Q: The target is an MIP18 family-like domain-containing protein, and the binder is a nanobody. No binding was measured: the structures and the outcomes here are all computed by a structure prediction model. Residues are numbered sequentially along each chain.
Target sequence: MSEDLKKKVIEALETVTDPEIGIDVYNLGLIYDIRVVDEKTVKIAMSLTTMFCPLAATLPLMIIDVLKEKLGVDADVDIVYDPPWTPLRMTEKGRQMFKERFGYDIVEEYAKSTQEARE
Starting nanobody: QVQLVESGGGLVQAGGSLRLSCAASGFTISNYPIYWYRQAPGKEREWVAAIDAKGGETRYADSVKGRFTISRDNAKNTVYLQMNSLKPEDTAVYYCNVDDDPLGIPTKPYWGQGTQVTVSA

Co-folded model of the target and the binder:
Amino acid sequence: MSEDLKKKVIEALETVTDPEIGIDVYNLGLIYDIRVVDEKTVKIAMSLTTMFCPLAATLPLMIIDVLKEKLGVDADVDIVYDPPWTPLRMTEKGRQMFKERFGYDIVEEYAKSTQEARE
Amino acid sequence: QVQLVESGGGLVQAGGSLRLSCAASGFTISNYPIYWYRQAPGKEREWVAAIDAKGGETRYADSVKGRFTISRDNAKNTVYLQMNSLKPEDTAVYYCNVDDDPLGIPTKPYWGQGTQVTVSA
Repeated sequence: MSEDLKKKVIEALETVTDPEIGIDVYNLGLIYDIRVVDEKTVKIAMSLTTMFCPLAATLPLMIIDVLKEKLGVDADVDIVYDPPWTPLRMTEKGRQMFKERFGYDIVEEYAKSTQEARE
Repeated sequence: QVQLVESGGGLVQAGGSLRLSCAASGFTISNYPIYWYRQAPGKEREWVAAIDAKGGETRYADSVKGRFTISRDNAKNTVYLQMNSLKPEDTAVYYCNVDDDPLGIPTKPYWGQGTQVTVSA
């Protein structure tokens, strides 16, 4: 039951697109945790690609609406700022989608930049 | 030619205070959120604090809430980190960072060279 519902929640989340980036919230790695409370209730912890994103109120509402519409599920969505999102959280599919859309591999660039700064 | 230069680090005893500065050149900080990170030896770099472009919103890592205050002076193109009630666990090199654009599209981060903070027991 909970594994089946969680899978359906993920599929629904893949239809919710960050309008600035054009990649869905799941493949961007914005979803930190999905907890099934019962057959009709889930709790979602998520973040944003930037801490002061103007979409901070909008994306959670889009998620709530999609889960209610597609699954009849009530979602409690919390935004997590610590730890902040990084490109390293993207799925391989999201990483490829980003590379196709923007022309660079942000995962590789982020990893190199933080390593160089340490030296 | 974005450049960030941190200063104000030093040696301080536990319970003490320090104020770090991050002076920016090559761009005007008034349009960008600014972040503080820190890195202790042998550990990964961790986020400490963030401030939005206008200075109206601030956010802090749980480990520093109530002890650290981030602020900005856009006229001086500078961001500050006031660190109070310092603990030995706060010992690290502190870096300021800008990597956001106004649309939130991830970009390559820019880091300063860092300033060392050492908190003795």
Trial 1 makes two edits to the start: A50I in CDR2 and D100N in CDR3. What happens?

A: The predicted effect is strongly negative, and neither edit is kept. In the start, A50 sits against the target's F52, and D100 H-bonds to the target's T50. With both edits the model no longer settles on a binding pose, so there are no new contacts to read. Isoleucine is much bulkier than alanine and may crowd F52, while asparagine drops the aspartate's charge. The trial can't say which matters more.

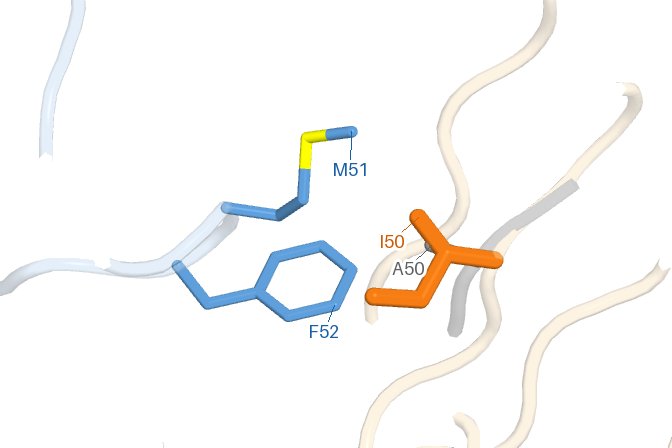
A50I beside the target's M51 and F52, with the old side chain in gray, the new one in orange and the target's residues in blue. Dashes in these pictures mark polar contacts in a single prediction; some don't hold up in repeat predictions, and the text doesn't count them.

Q: Trial 2 also begins from the start, the best design so far, with three CDR3 edits: D100E, D101L and P106I. How does it fare?

A: It is less likely to bind, by the model, and the start remains the best. E100 loses the H-bond to the target's T50, although it keeps the negative charge. L101 finds no steady contact, just as D101 had none. P106 packs on the target's I21, T49, W85 and F98; I106 keeps only W85, along with the backbone H-bond to Y104. Isoleucine's different shape probably fits this pocket less well, but the lost T50 bond may count too.

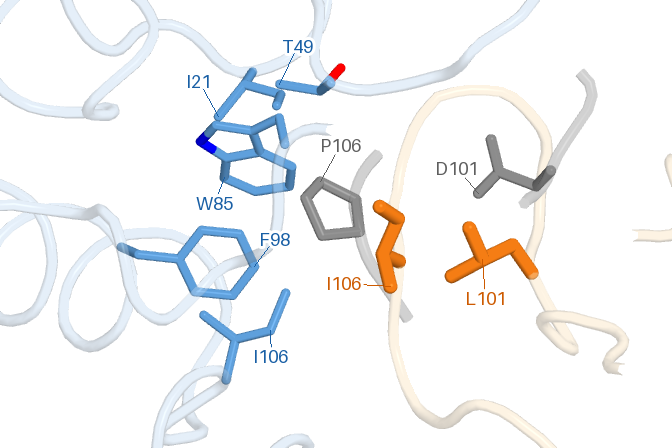
P106I and D101L beside the target's I21, T49, W85, F98 and I106.

Q: Trial 3 pairs A53P in CDR2 with P109A in CDR3. Does the pair help?

A: The predicted effect is positive, so both edits are carried forward. Position 53 has no steady target contact before or after. At 109, alanine still packs on the target's Y110 but swaps packing on S113 for a backbone H-bond to it. Nearby, D99 now H-bonds to Y110 and packs on it, while I105 gives up F102. The added polar contacts may explain the gain, though A53P could also contribute.

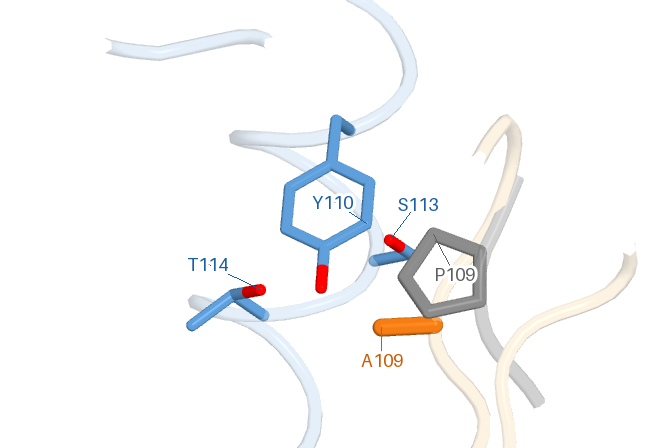
P109A beside the target's Y110, S113 and T114.

Q: Trial 4 changes three CDR2 residues in the best design so far: A50V, D52L and E57M. What does the model say?

A: Much less likely to bind, and the best design so far is unchanged. All three residues lie against the target's F52, and A50 also touches M51. The variant has no confident pose, so its contacts can't be compared. The edits add bulk at 50 and remove two negative charges, at 52 and 57; either could be harmful, and nothing here separates them.

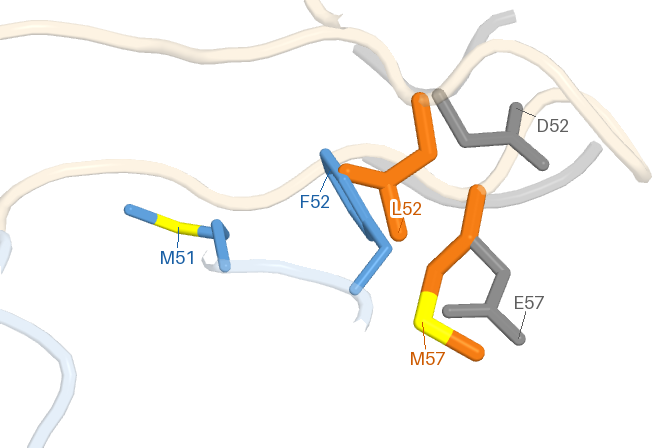
D52L and E57M beside the target's M51 and F52, with the variant laid onto the earlier design's pose.

Q: Trial 5 edits three neighbors in CDR3: T107I, K108R and A109P. Where does that lead?

A: To a negative predicted effect, so none of the three is kept. I107 holds the target's I106 and adds Y104, and R108 only grazes S113, much as K108 did. P109 still packs on Y110 but loses the backbone H-bond to S113. D99 also loses its H-bond to Y110 and its packing there. Losing those polar contacts probably outweighs the extra grease at 107.

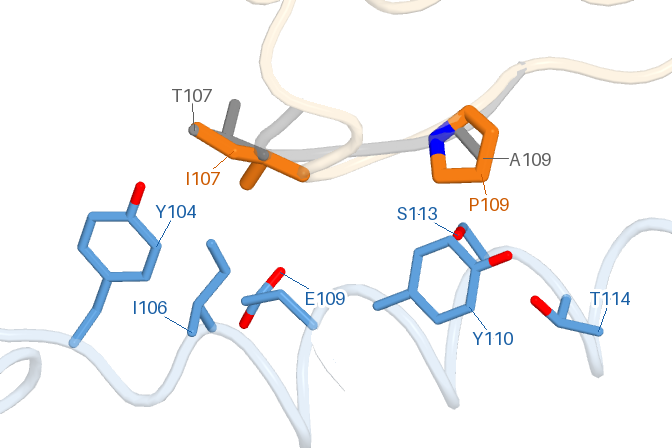
T107I and A109P beside the target's Y104, I106, E109, Y110, S113 and T114.

Q: Trial 6 combines E57V in CDR2 with T107I and A109K in CDR3. And this one?

A: The predicted effect is strongly negative, and the edits are dropped. Yet the edited positions look well placed: V57 still packs on the target's F52, I107 touches Y104 and I106, and K109 keeps both Y110 and the backbone H-bond to S113. Elsewhere, D99 loses Y110, while R59 gains an H-bond to the backbone of M51. These mixed changes don't explain so large a drop.

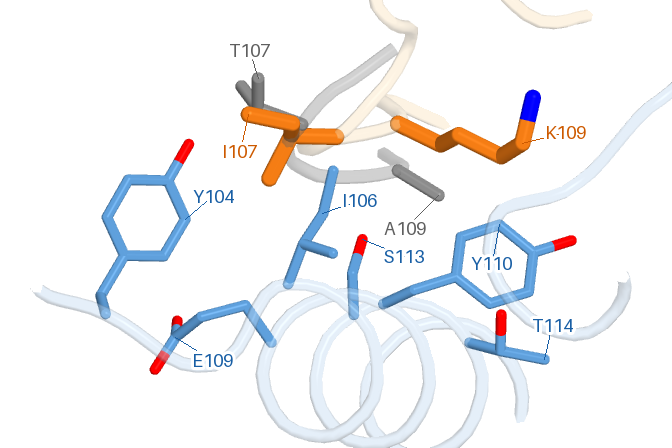
T107I and A109K beside the target's Y104, I106, E109, Y110, S113 and T114.

Q: Trial 7 tries P33D in CDR1 with T107V and K108R in CDR3. What is the result?

A: This variant is more likely to bind, by the model, and all three edits are carried forward. D33 stays against the target's F52, as P33 was, and V107 keeps I106. R108 now packs on S113, which K108 only brushed. Y35 gains P84, and G104 gains a backbone H-bond to T49, though D99 stops packing on Y110. A plausible reason is that nonpolar valine suits I106, but the gain belongs to the trio.

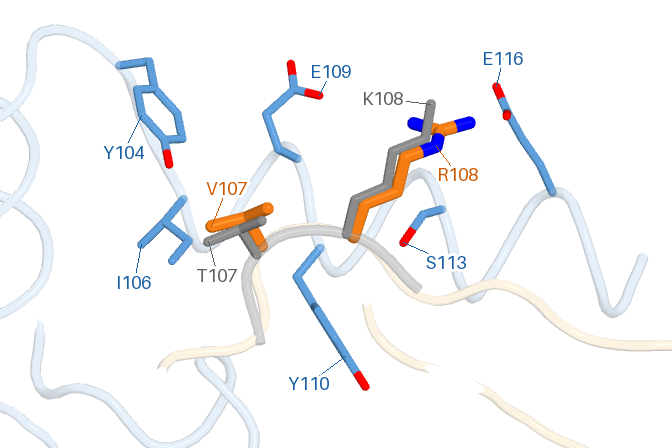
T107V and K108R beside the target's Y104, I106, E109, Y110, S113 and E116.

Q: Trial 8 puts two tyrosines into CDR2, A50Y and I51Y, and adds R108H in CDR3. Does the model accept them?

A: No: binding is predicted to be far less likely, and the best design so far stands. A50 packs on the target's M51 and F52, I51 lightly touches F52, and R108 packs on S113. With the edits no confident pose remains. Tyrosine is far larger than alanine, so crowding at 50 is a reasonable suspicion, though the other two edits aren't cleared.

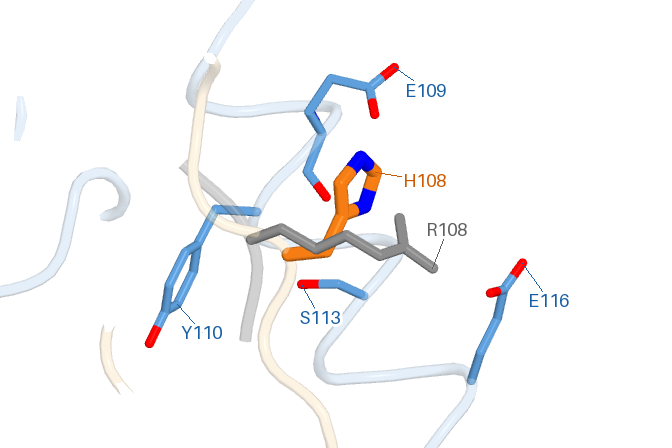
R108H beside the target's E109, Y110, S113 and E116, with the variant laid onto the earlier design's pose.

Q: Trial 9 takes D52N in CDR2 with L103R and A109P in CDR3. How does it come out?

A: Far worse in the predictions, so nothing is carried forward. The whole pose shifts. N52 still packs on the target's F52, and P109 keeps both Y110 and its backbone H-bond to S113. But R103 loses the packing on F102 that L103 had, and G104 loses its backbone H-bond to T49. With the binder displaced, the drop can't be pinned on one edit.

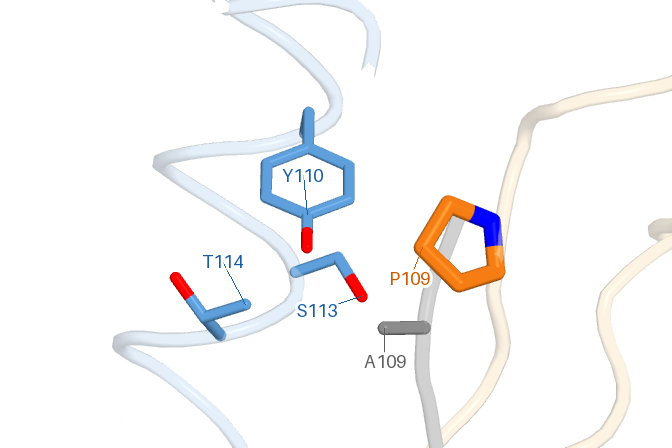
A109P beside the target's Y110, S113 and T114.

Q: Trial 10 changes three consecutive CDR3 residues: D101V, P102R and L103R. What now?

A: The predicted effect is positive, and all three edits join the best design so far. V101 packs on the target's T50, which D101 scarcely reached. R102 has no steady contact, like P102 before it. R103 packs on F102 as L103 did, and D99 packs on Y110 again, while P106 lets go of Y110. Valine's nonpolar surface may suit T50's methyl group better than a charge does, but the edits were tested together.

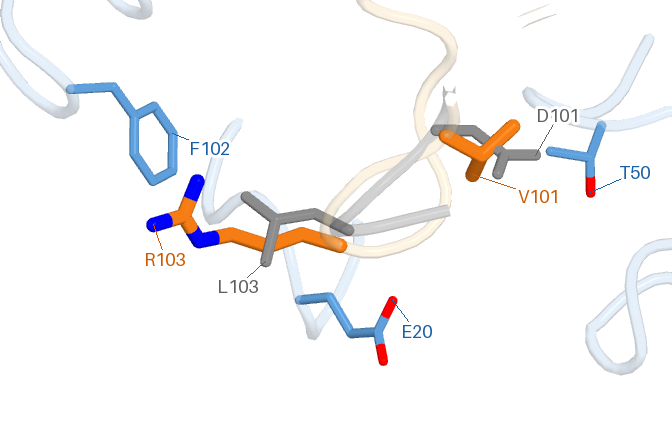
L103R and D101V beside the target's E20, T50 and F102.

Q: Trial 11 swaps in larger, flexible side chains in CDR3: V101M and P106L. Do they help?

A: They make binding much less likely, by the model, and are not kept. M101 loses most of V101's contact with the target's T50. L106 leaves W85 for P87 and Y110. D99 loses both its H-bond to Y110 and its packing there, and V107 comes away from I106. The longer, floppier side chains probably disturb the loop's fit.

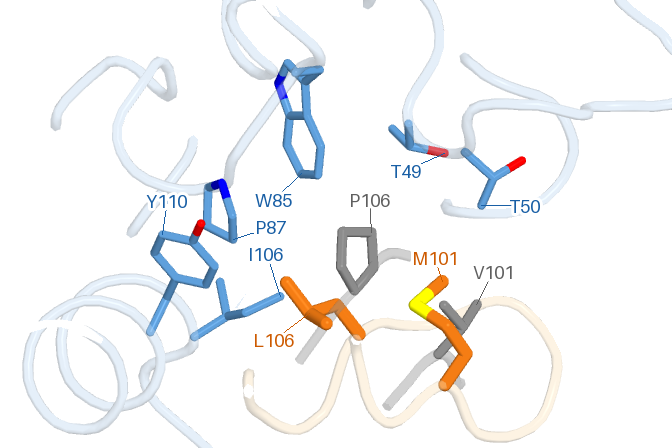
P106L and V101M beside the target's T49, T50, W85, P87, I106 and Y110.

Q: Trial 12 makes D33L in CDR1 and I51F in CDR2. What is predicted?

A: A strongly negative effect, leaving the best design so far as it was. L33 keeps the target's F52 and even adds T50, and F51 touches F52 as lightly as I51 did. W111 gains T114, while D99 stops packing on Y110. That one loss hardly accounts for the size of the fall, so the contacts leave it unexplained.

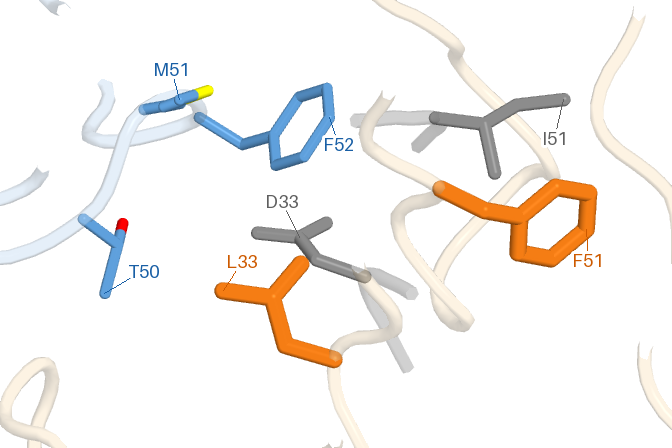
D33L and I51F beside the target's T50, M51 and F52.

Q: Trial 13 pairs G104S with V107K, both in CDR3. What changes?

A: Binding becomes much less likely in the model, and both edits are discarded. G104 makes backbone H-bonds to the target's E20 and T49; S104 has no steady contact. K107 trades I106 for Y104, and I105 also leaves I106. Serine's added side chain may not fit where glycine does, and a charged lysine is a poor match for I106.

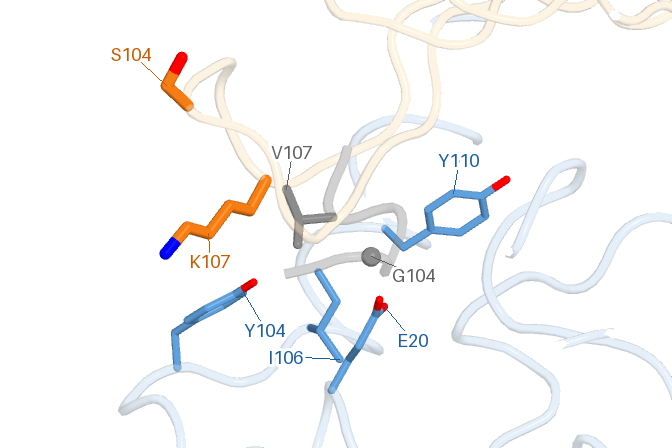
V107K and G104S beside the target's E20, Y104, I106 and Y110.

Q: Trial 14 spreads its edits out: Y35I in CDR1, T58Y in CDR2 and P106M in CDR3. Does the interface hold?

A: It doesn't: the predicted effect is strongly negative, no confident pose is found, and the edits go no further. Y35 packs on the target's M51 and P84, T58 only skims F52, and P106 packs on W85. Isoleucine lacks tyrosine's aromatic ring, which may matter at 35, but the three edits can't be told apart.

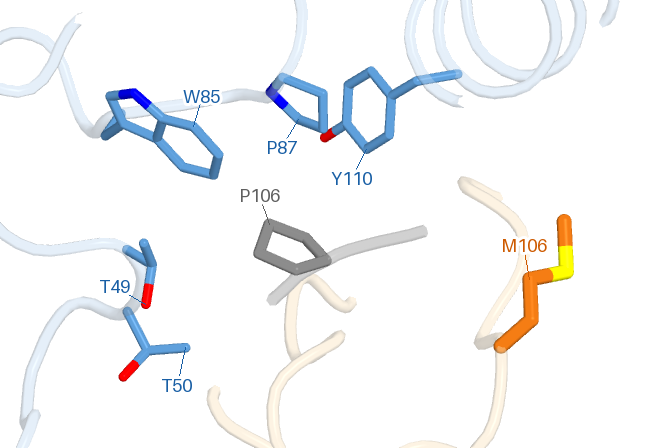
P106M beside the target's T49, T50, W85, P87 and Y110, with the variant laid onto the earlier design's pose.

Q: Trial 15 returns position 33 to proline with D33P and adds V107Q in CDR3. Better or worse?

A: Worse, by the model, so D33 and V107 stay. P33 packs on the target's F52 just as D33 does. Q107 gives up I106 for an H-bond to Y104, P106 gains Y110, and Y35 loses P84. Polar glutamine probably serves I106 less well than valine, though D33P may share the blame.

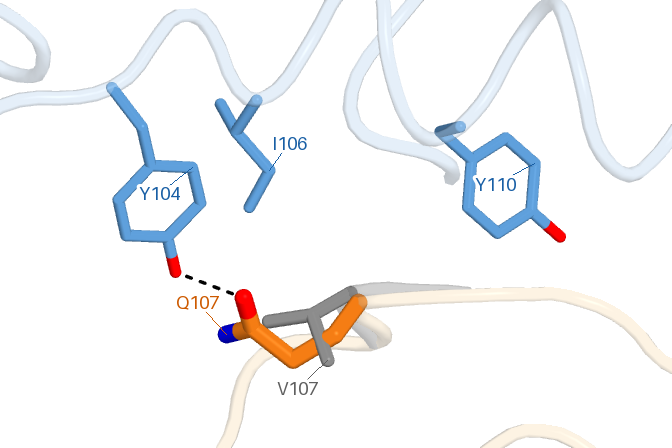
V107Q beside the target's Y104, I106 and Y110.

Q: Trial 16 makes R59K in CDR2 with R103S and A109D in CDR3. What is the verdict?

A: Much less likely to bind, by the model, and none of the edits is adopted. K59 still packs on the target's M51, F52 and Y81 but loses R59's H-bond to the backbone of M51. S103 gives up F102. D109 adds H-bonds to Y110 and T114, yet D99 loses Y110 altogether. Serine is probably too short to replace R103's reach, and the new bonds at 109 don't make up the difference.

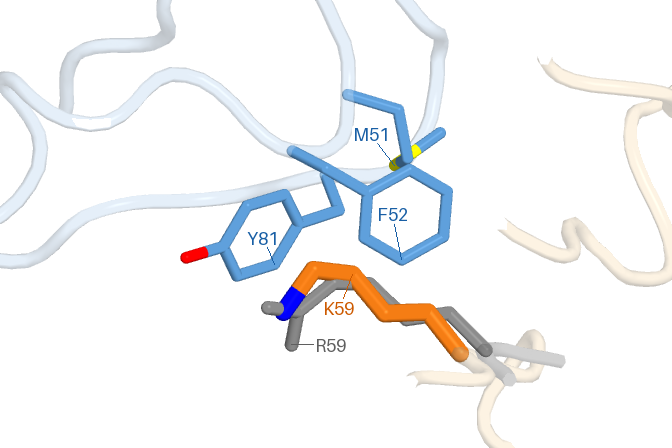
R59K beside the target's M51, F52 and Y81.

Q: Which design is the overall best?

A: The one from trial 10, predicted to be far better than the start. It carries P33D, A53P, D101V, P102R, L103R, T107V, K108R and P109A.
Final nanobody: QVQLVESGGGLVQAGGSLRLSCAASGFTISNYDIYWYRQAPGKEREWVAAIDPKGGETRYADSVKGRFTISRDNAKNTVYLQMNSLKPEDTAVYYCNVDDVRRGIPVRAYWGQGTQVTVSA

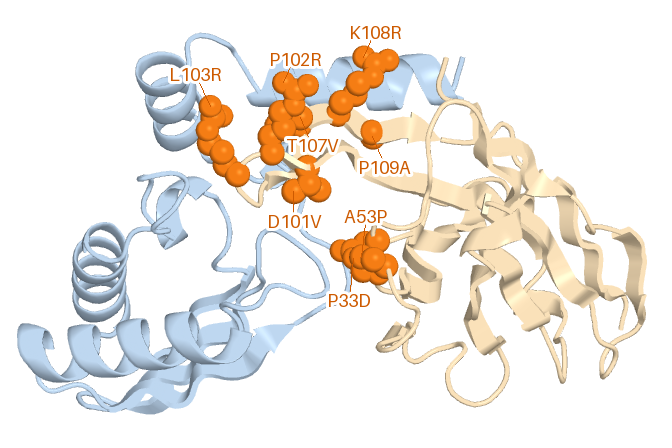
The whole final complex, with the target in pale blue, the binder in pale orange and the side chains that differ from the start as orange spheres.

Q: So what does this target want from a binder?

A: The predictions favor a snug CDR2 over the target's M51 and F52. Position 50 should stay small: isoleucine, valine and tyrosine all appear in variants that lose their pose. R59 is worth keeping for its packing and its H-bond to M51's backbone, and D52 and E57 are safest unchanged. In CDR1, Y35 covers M51 and P84, and D33 sits in the best design, though its own effect is never isolated.

In CDR3, the predictions favor a compact nonpolar residue at 107 against I106. Valine is in the best design, while variants with isoleucine, lysine or glutamine all fall behind. Keep G104 for its backbone H-bonds and P106 against W85, since isoleucine, leucine and methionine all come with losses. V101 suits T50, R103 can lie along F102, and R108 packs on S113 and forms a modelled salt bridge with E116. A small A109 beside Y110 and S113 leaves D99 free to H-bond to Y110. Avoid bulk at 50 and polar swaps at 107. Most of these edits came in groups, so each lesson is a lean, not a proof.